# Reading the interface of a minibinder for a bacterial nucleotidyl transferase domain

The target was a bacterial polymerase nucleotidyl transferase domain-containing protein, and the binder was a helical miniprotein of 65 residues. Every structure and binding outcome described here was computed, and none was checked by experiment.

Target sequence: MVNRTIPKRIKIQAQSYARYLQDDGLPIEKVFVFGSYAKGTSHKWSDIDVCIISKTFRGKRDPLVFLWRKKRREDTEAMIEPVGFHPKNFVNEDPLVWEIKQNGIELPL

Starting design: MSYDELIKALKKLIEEFKDSDDDDELIKKAMKIVKKFIKENIGGNPYENYKIYRKALKLIFDALQ

This is the structural model for those sequences.
């Protein structure tokens, strides 16, 4: 058994952010938690690194600015730090994508 | 431009917008500075680009609170 579980409250907070985005009209294909929580190296004040895969993240749109602008006060208080990719850009040639695929944990929506 | 100079430039821009309601213009100008820095110094490495963008966004959105 791989010992890479995320605390329930962190999973809930990440899912709450993702579901809020869906309710606001963003089609989401996949959601991952990555970074320290996914690697088991987190502490009390660690960021919640969340990756959002959406077909709306095409080349002209900056996914980071879009996602950060959509953070609610509660997402900021939870330390949500989002990143986004179009599915076609979610490829191993991108070192951040490689990190997420290796160490990230996909969350159900 | 060095990374420290980039951070200093972003903080100066934020101060210039302290009394402005035009958050979109602040974000637009900040990201233009960041993209120029990346093009001149890093050359579009995706991982390094992500780290620079993330730091810039954190600075900007913390200031917009």
């Amino acid at each position: 058994m791989v010992n890479r579980t995320i605390p329930k409250r962190i999973k809930i907070q990440a899912q709450s952010y993702a579901r809020y985005l869906q309710d606001d009209g963003l089609p989401i294909e996949k959601v991952f938690v990555f970074g320290s929580y996914a690697k088991g190296t987190s502490h009390k004040w660690s960021d919640i690194d969340v990756c959002i895969i959406s077909k709306t993240f095409r080349g002209k749109r900056d996914p980071l600015v879009f996602l950060w602008r959509k953070k609610r006060r509660e997402d900021t208080e939870a330390m949500i730090e989002p990143v986004g990719f179009h599915p076609k850009n979610f490829v191993n040639e991108d070192p951040l994508v490689w990190e997420i695929k290796q160490n990230g944990i996909e969350l159900p929506l | 431009m060095s990374y420290d100079e980039l951070i200093k430039a972003l903080k100066k821009l934020i101060e210039e917008f302290k009394d402005s309601d035009d958050d979109d213009e602040l974000i637009k100008k900040a990201m233009k500075i960041v993209k120029k820095f990346i093009k001149e110094n890093i050359g579009g490495n995706p991982y390094e680009n992500y780290k620079i963008y993330r730091k810039a966004l954190k600075l900007i959105f913390d200031a917009l609170q």

The starting design met the target mainly through its third helix. Binder Pro46 rested on target Pro95, and binder Tyr47, Tyr50, Tyr53, Leu57 and Phe61 covered a largely hydrophobic surface made of target Leu96, Val83, Leu64, Val65 and Trp68. Alongside, binder Arg54 formed salt bridges with target Asp47, Asp49 and Glu81, and binder Lys58 reached Glu81 and Trp68. From the second helix, binder Asp24 paired with target Arg69.

Each mutant was made from the best design so far and compared with it. All substitutions are in the binder.

## 1. Y53K

Tyr53, in the third helix, lay against target Leu64. Binding-wise, the Y53K mutant was predicted to be improved, and it became the best design so far. Lys53 kept the Leu64 contact and added a salt bridge to target Asp62, while binder Lys58 gained one to target Asp47. Lysine probably suited this spot because its hydrocarbon stem can cover a leucine while its charged tip reaches an acid.

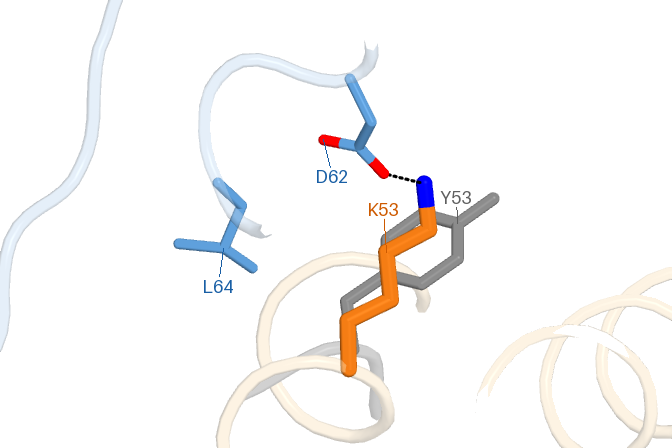
Y53K near target Asp62 and Leu64, with the old side chain in gray, the new one in orange and target residues in blue. Dashes in these pictures mark polar contacts in a single prediction; the discussion ignores those that don't recur across predictions.

## 2. I27N and Y50F

Ile27, in the second helix, touched target Arg69, and Tyr50 sat against target Leu64, Val83 and Leu96. The pair was predicted to strongly disfavor complex formation and was dropped. The mutant could not be placed reliably on the target. Losing either the nonpolar isoleucine or the tyrosine hydroxyl might have been responsible.

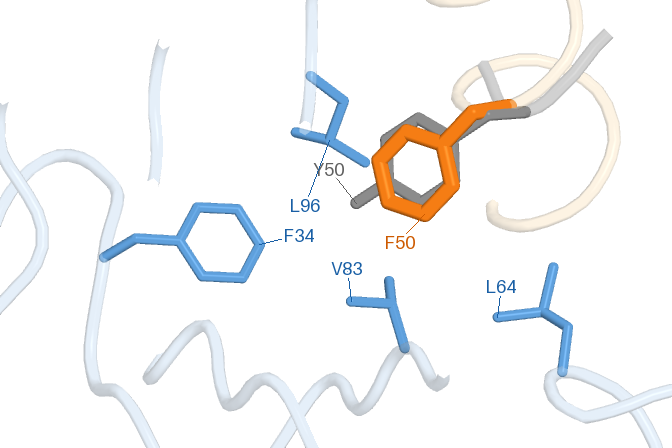
Y50F with target Phe34, Leu64, Val83 and Leu96.

## 3. D24N, R54E and L57A

Asp24 paired with target Arg69, Arg54 with the target's acidic cluster, and Leu57 nestled among target Leu64, Val65 and Trp68. The expected effect on affinity was severely detrimental, and no dependable complex emerged. Each substitution offered a plausible cause: a neutralized salt bridge, a negative charge facing other acids, and a hydrophobic side chain cut down to a methyl group.

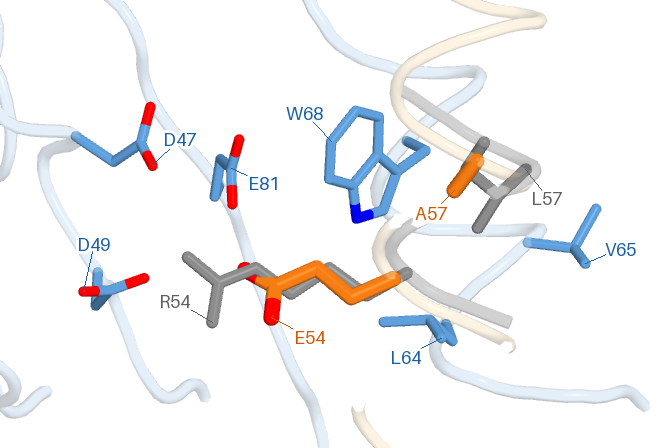
R54E and L57A, laid onto the earlier design's pose, with target Asp47, Asp49, Leu64, Val65, Trp68 and Glu81.

## 4. R54Y, L57A and F61M

Arg54 faced the target's acids, Leu57 its hydrophobic surface, and Phe61 its Trp68 and Arg69. Predicted binding was greatly impaired, and the mutant's position was uncertain. Tyrosine cannot supply arginine's charge, and alanine probably left a gap, but the individual effects could not be separated.

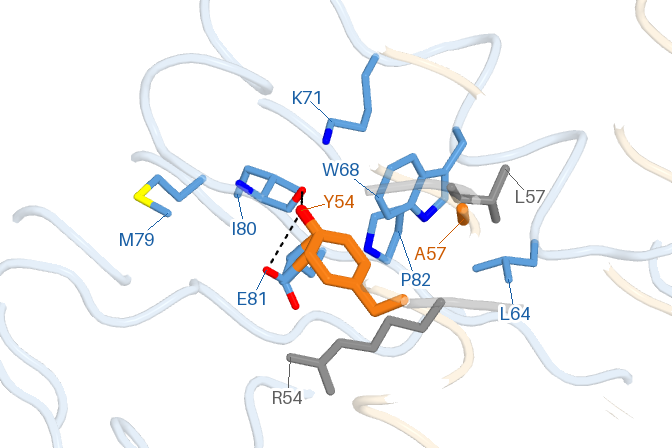
R54Y and L57A near target Leu64, Trp68, Lys71 and Glu81.

## 5. K18R

Lys18 lay in a loop and had no lasting contact with the target. In the prediction, K18R left complex formation essentially unaffected, and it was not kept. Arg18 made no lasting contact either, so this exchange of positive side chains presumably had little to act on.

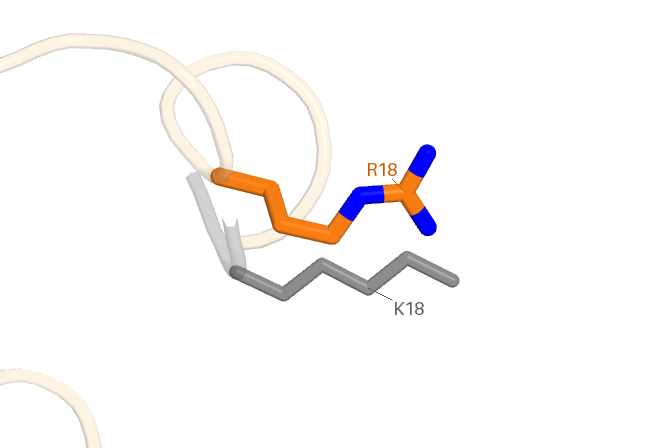
K18R, with no target residue close enough to be drawn.

## 6. Y50E and F61L

Tyr50 covered target Leu64, Val83 and Leu96, while Phe61 leaned on target Trp68 and Arg69. The computed effect on affinity was detrimental, and the binding mode was left unresolved. Burying a carboxylate among hydrocarbon side chains is costly, which made Y50E the likelier culprit, although F61L was not tested separately.

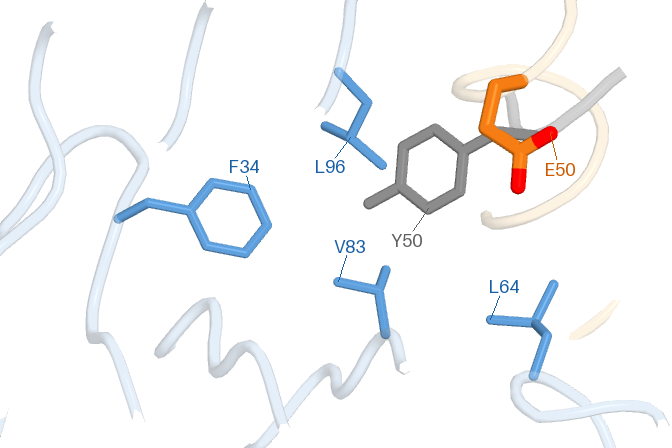
Y50E with target Phe34, Leu64, Val83 and Leu96.

## 7. Y47F and L57Y

Tyr47 touched target Leu96 near the start of the third helix, and Leu57 met target Leu64, Val65 and Trp68 farther along. Modelled binding was severely impaired, with no trustworthy placement. Y47F removed only a hydroxyl, whereas L57Y introduced a bulky ring that may have crowded the interface.

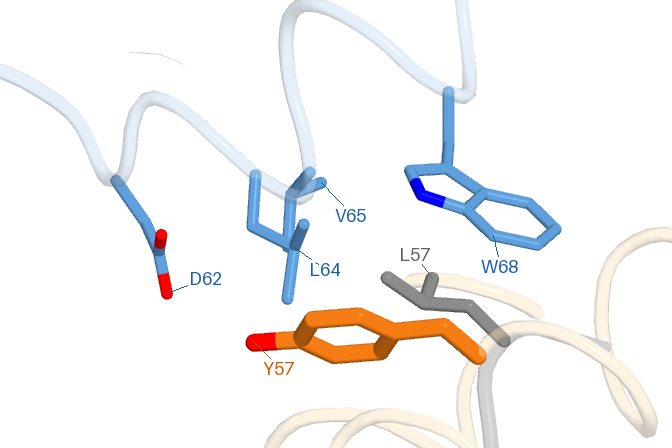
L57Y, laid onto the earlier design's pose, with target Asp62, Leu64, Val65 and Trp68.

## 8. R54V, L57Q and F61W

These substitutions replaced the arginine at the target's acidic cluster and the leucine and phenylalanine beside target Trp68. Relative to the best design so far, they were predicted to disfavor complex formation. The pose was too uncertain to read contacts from. Lost charge at 54, added polarity at 57 and added bulk at 61 could each have contributed.

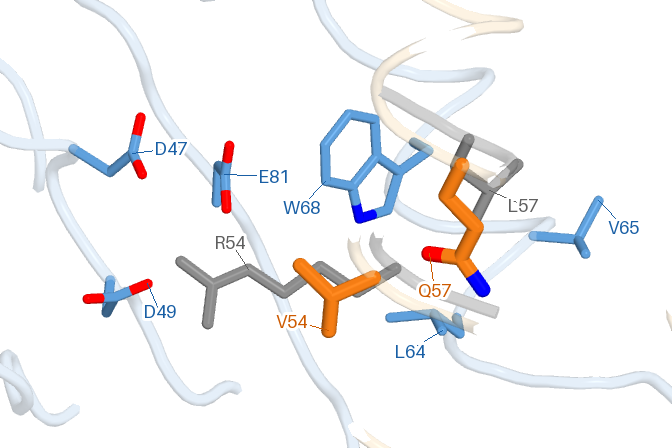
L57Q and R54V, laid onto the earlier design's pose, with target Asp47, Asp49, Leu64, Val65, Trp68 and Glu81.

## 9. R54K

Arg54 formed salt bridges with target Asp47, Asp49 and Glu81. Little or no effect on affinity was expected from R54K, and arginine stayed. Lys54 gave up Asp47 but still paired with Asp49 and Glu81, also resting against the latter. This suggested that positive charge mattered more here than arginine's particular shape.

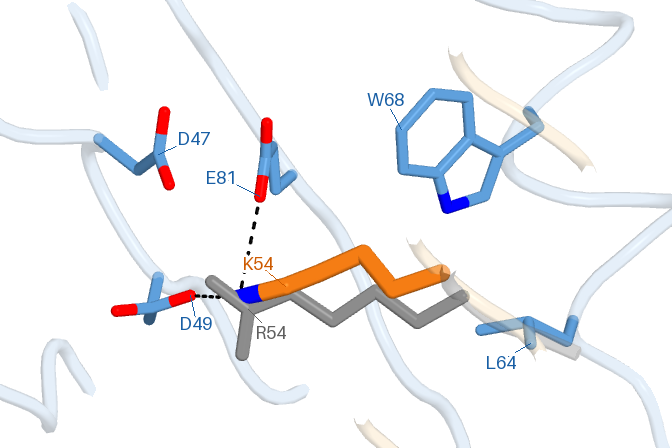
R54K with target Asp47, Asp49, Leu64, Trp68 and Glu81.

## 10. D24Q, R54I and K58V

Asp24 paired with target Arg69, and Arg54 and Lys58 both engaged the target's acidic cluster, with Lys58 also touching Trp68. The mutant's predicted binding was impaired, and its placement was unreliable. None of the replacements can form a salt bridge, so the loss of complementary charge was a reasonable explanation.

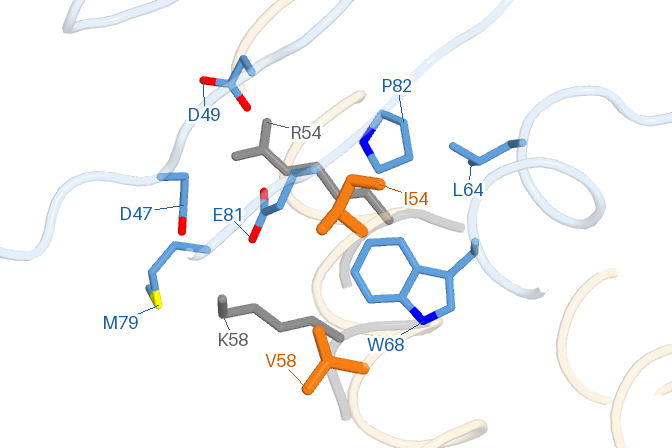
R54I and K58V near target Asp47, Asp49, Trp68 and Glu81.

## 11. L57Y

Leu57, lying among target Leu64, Val65 and Trp68, was now changed alone. L57Y was predicted to disfavor complex formation and gave no well-defined complex. Together with the mutants carrying alanine or glutamine here, this pointed to a site preferring a medium-sized nonpolar side chain, though only tyrosine was tested in isolation. The setback was smaller than in mutant 7, which also carried Y47F.

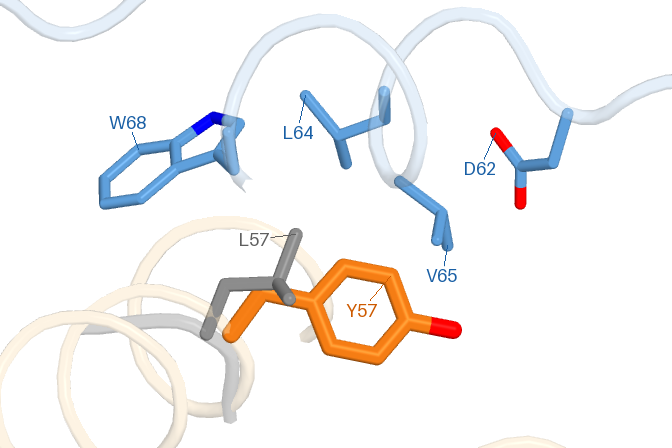
L57Y with target Asp62, Leu64, Val65 and Trp68.

## 12. K11R, Y47F and Y50L

Lys11, in the first helix, had no persistent target contact. Tyr47 touched target Leu96, and Tyr50 touched target Leu64, Val83 and Leu96. The predicted effect on affinity was beneficial, and all three substitutions were carried forward.

Phe47 spread across target Pro95, Leu96 and Glu99, while Leu50 kept Leu64 and Val83 but released Leu96. Binder Arg54 gained a hydrogen bond to the backbone of target Glu81. Arg11 stayed out of the interface, so the gain probably came from fitting purely nonpolar side chains to this surface, though no single substitution could be credited. Y47F, also present in mutant 7, was evidently acceptable in this company.

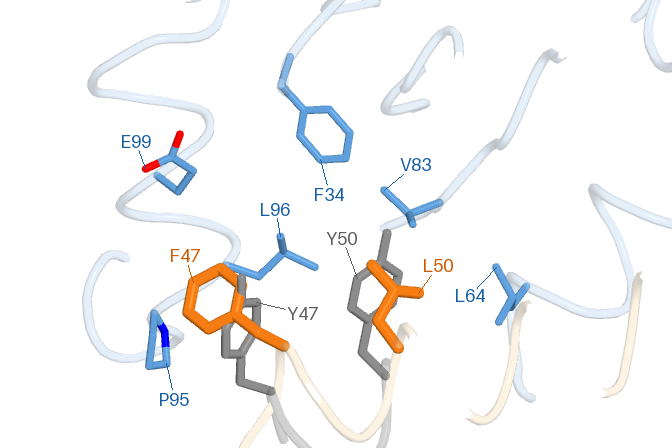
Y50L and Y47F with target Phe34, Leu64, Val83, Pro95, Leu96 and Glu99.

## 13. D23E and D24N

In the second helix, Asp23 only grazed target Arg69, while Asp24 formed a salt bridge with it. Binding-wise, the mutant was predicted to be greatly impaired. Glu23 took up a salt bridge to Arg69, and Asn24 kept a hydrogen bond to it. Elsewhere, binder Ile27 lost its contact with Arg69, and binder Lys58 its salt bridge to target Glu81. An acid at 23 apparently could not stand in for one at 24.

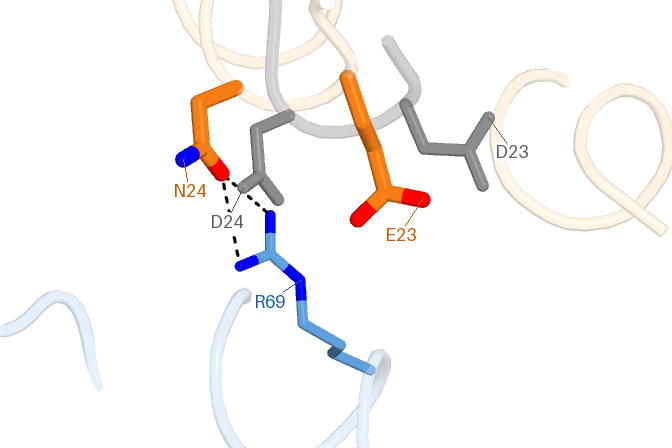
D24N and D23E beside target Arg69.

## 14. D23E

This time Asp23, at the fringe of target Arg69, was lengthened with Asp24 left in place. Complex formation was predicted to be about the same, and the substitution was not kept. Glu23 again paired with Arg69, and binder Ile27 again lost that contact. Since these shifts were tolerated here, the large loss in mutant 13 most likely came from D24N.

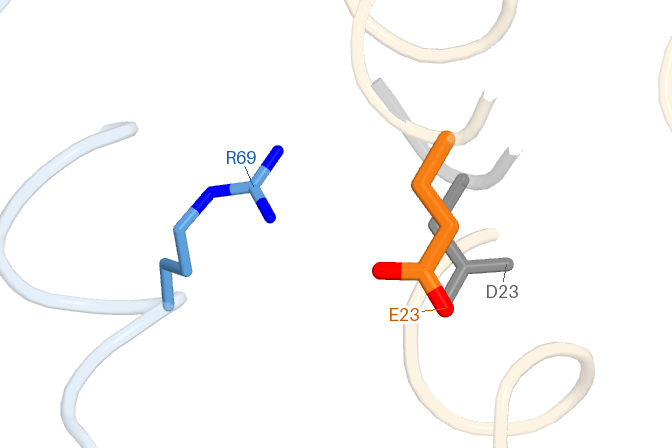
D23E beside target Arg69.

## 15. D24S, F47R and K53V

Asp24 paired with target Arg69, and Phe47 covered target Pro95, Leu96 and Glu99. Lys53 by now contacted only target Leu64. The expected effect on affinity was strongly detrimental, and no credible pose was found. Removing the acid at 24 fitted the earlier pattern, but a charge at 47 or a short, branched residue at 53 may also have hurt.

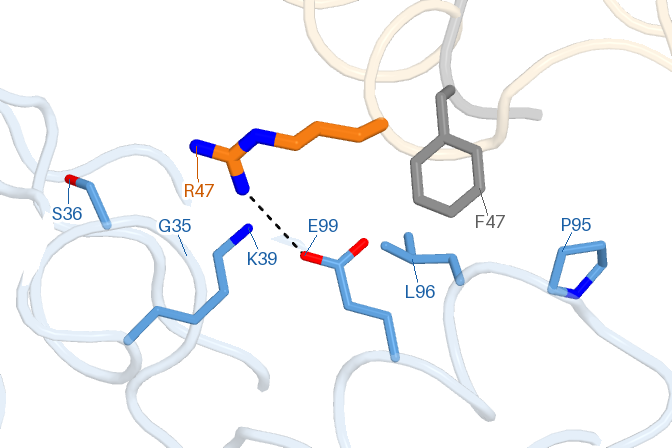
F47R near target Lys39, Pro95, Leu96 and Glu99.

## 16. R54K and F61I

Arg54 now formed salt bridges with target Asp49 and Glu81, and also hydrogen-bonded to the Glu81 backbone. Phe61 lay against target Trp68 and Arg69. Predicted binding was improved, making this mutant the best design so far.

Lys54 kept the salt bridges, lost the backbone bond and added contact with Trp68. Ile61 retained Trp68 but not Arg69, and binder Phe47 let go of target Glu99. The binder's terminal Gln65 joined the interface, hydrogen-bonding to the backbone of target Lys71 and, through its own backbone, to target Arg73, which it also lay against. The smaller residue at 61 may have let the chain end settle closer. R54K alone had made little difference, but on an earlier design, so F61I could not take sole credit.

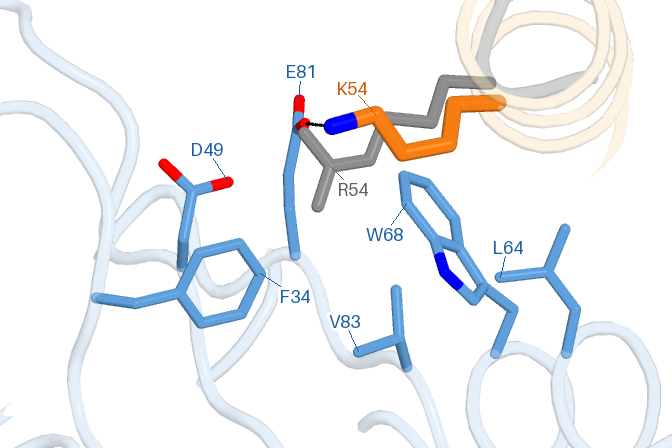
R54K near target Asp49, Leu64, Trp68 and Glu81.

## 17. K39A and K58R

Lys39, in the second helix, had no regular partner on the target. Lys58 lay along target Trp68 and paired with target Glu81. The substitutions were predicted to leave complex formation largely unaffected and were not adopted. Ala39 stayed clear of the target, and Arg58 kept the salt bridge but lost Trp68. Preserving the charge seemed to be enough.

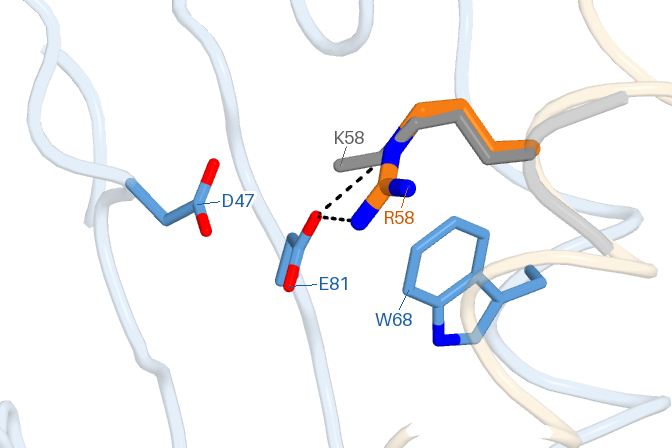
K58R with target Asp47, Trp68 and Glu81.

## 18. F47Y, L50F and K54I

Phe47 touched target Pro95 and Leu96, and Leu50 touched target Leu64 and Val83. Lys54 paired with target Asp49 and Glu81 beside Trp68. The computed effect on affinity was severely detrimental, and the binder's placement became uncertain. Tyrosine had been workable at 47 in earlier designs, so suspicion fell more on the lost charge at 54 and on Phe50, which had also appeared in mutant 2.

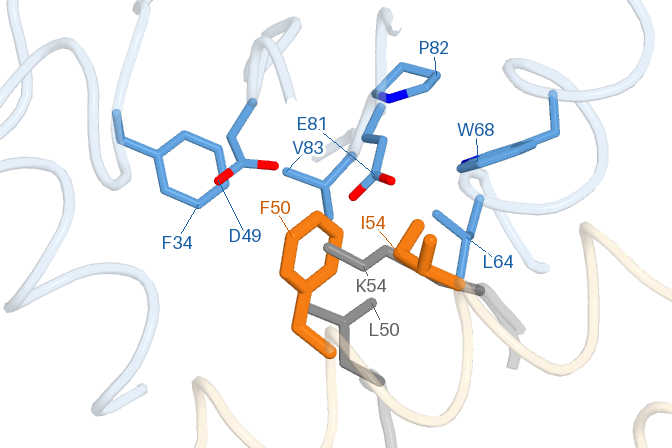
L50F and K54I near target Phe34, Asp49, Leu64, Trp68, Glu81 and Val83.

## The final design

Mutant 16 was the best overall, carrying K11R, Y47F, Y50L, Y53K, R54K and F61I. Its predicted binding was far better than that of the starting design, and its interface was modelled with confidence. That model also showed binder Met31 against target Val65, and binder Gln65 hydrogen-bonded to target Thr76.

Final sequence: MSYDELIKALRKLIEEFKDSDDDDELIKKAMKIVKKFIKENIGGNPFENLKIKKKALKLIIDALQ

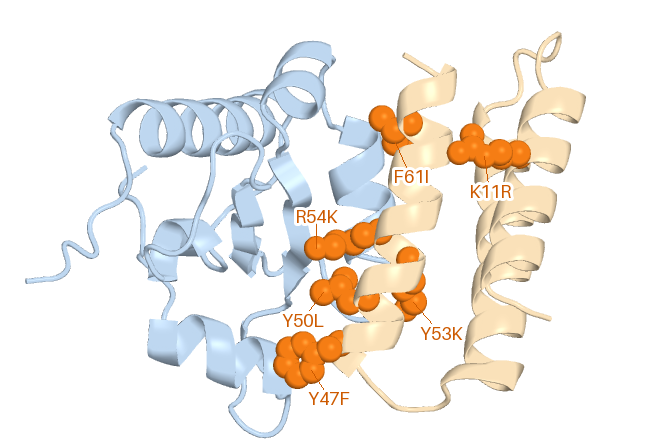
The final complex, with the target in pale blue, the binder in pale orange and side chains that differ from the start as orange spheres.

## What this target wants from a binder

The predictions favored a nonpolar stripe along the binder's third helix: Pro46 and Phe47 at target Pro95 and Leu96, Leu50 at target Leu64 and Val83, Leu57 at target Leu64 and Trp68, and Ile61 at Trp68. The case for Leu57 was the most direct, since the preferences at 47, 50 and 61 came from combined substitutions.

Around that stripe, they favored complementary charge. Binder positions 54 and 58 suited either lysine or arginine, facing the acidic patch of target Asp49 and Glu81, and position 24 suited aspartate opposite target Arg69. Lysine was preferred to tyrosine at 53, beside target Leu64, although its salt bridge to target Asp62 did not persist.

The predictions argued against removing the charge at 24 or 54, against tyrosine at 57 and, less certainly, against shrinking Leu57, using phenylalanine at 50 or putting polar or charged groups into the nonpolar stripe. Changes away from the interface, at 18 and 39, brought no evident predicted gain.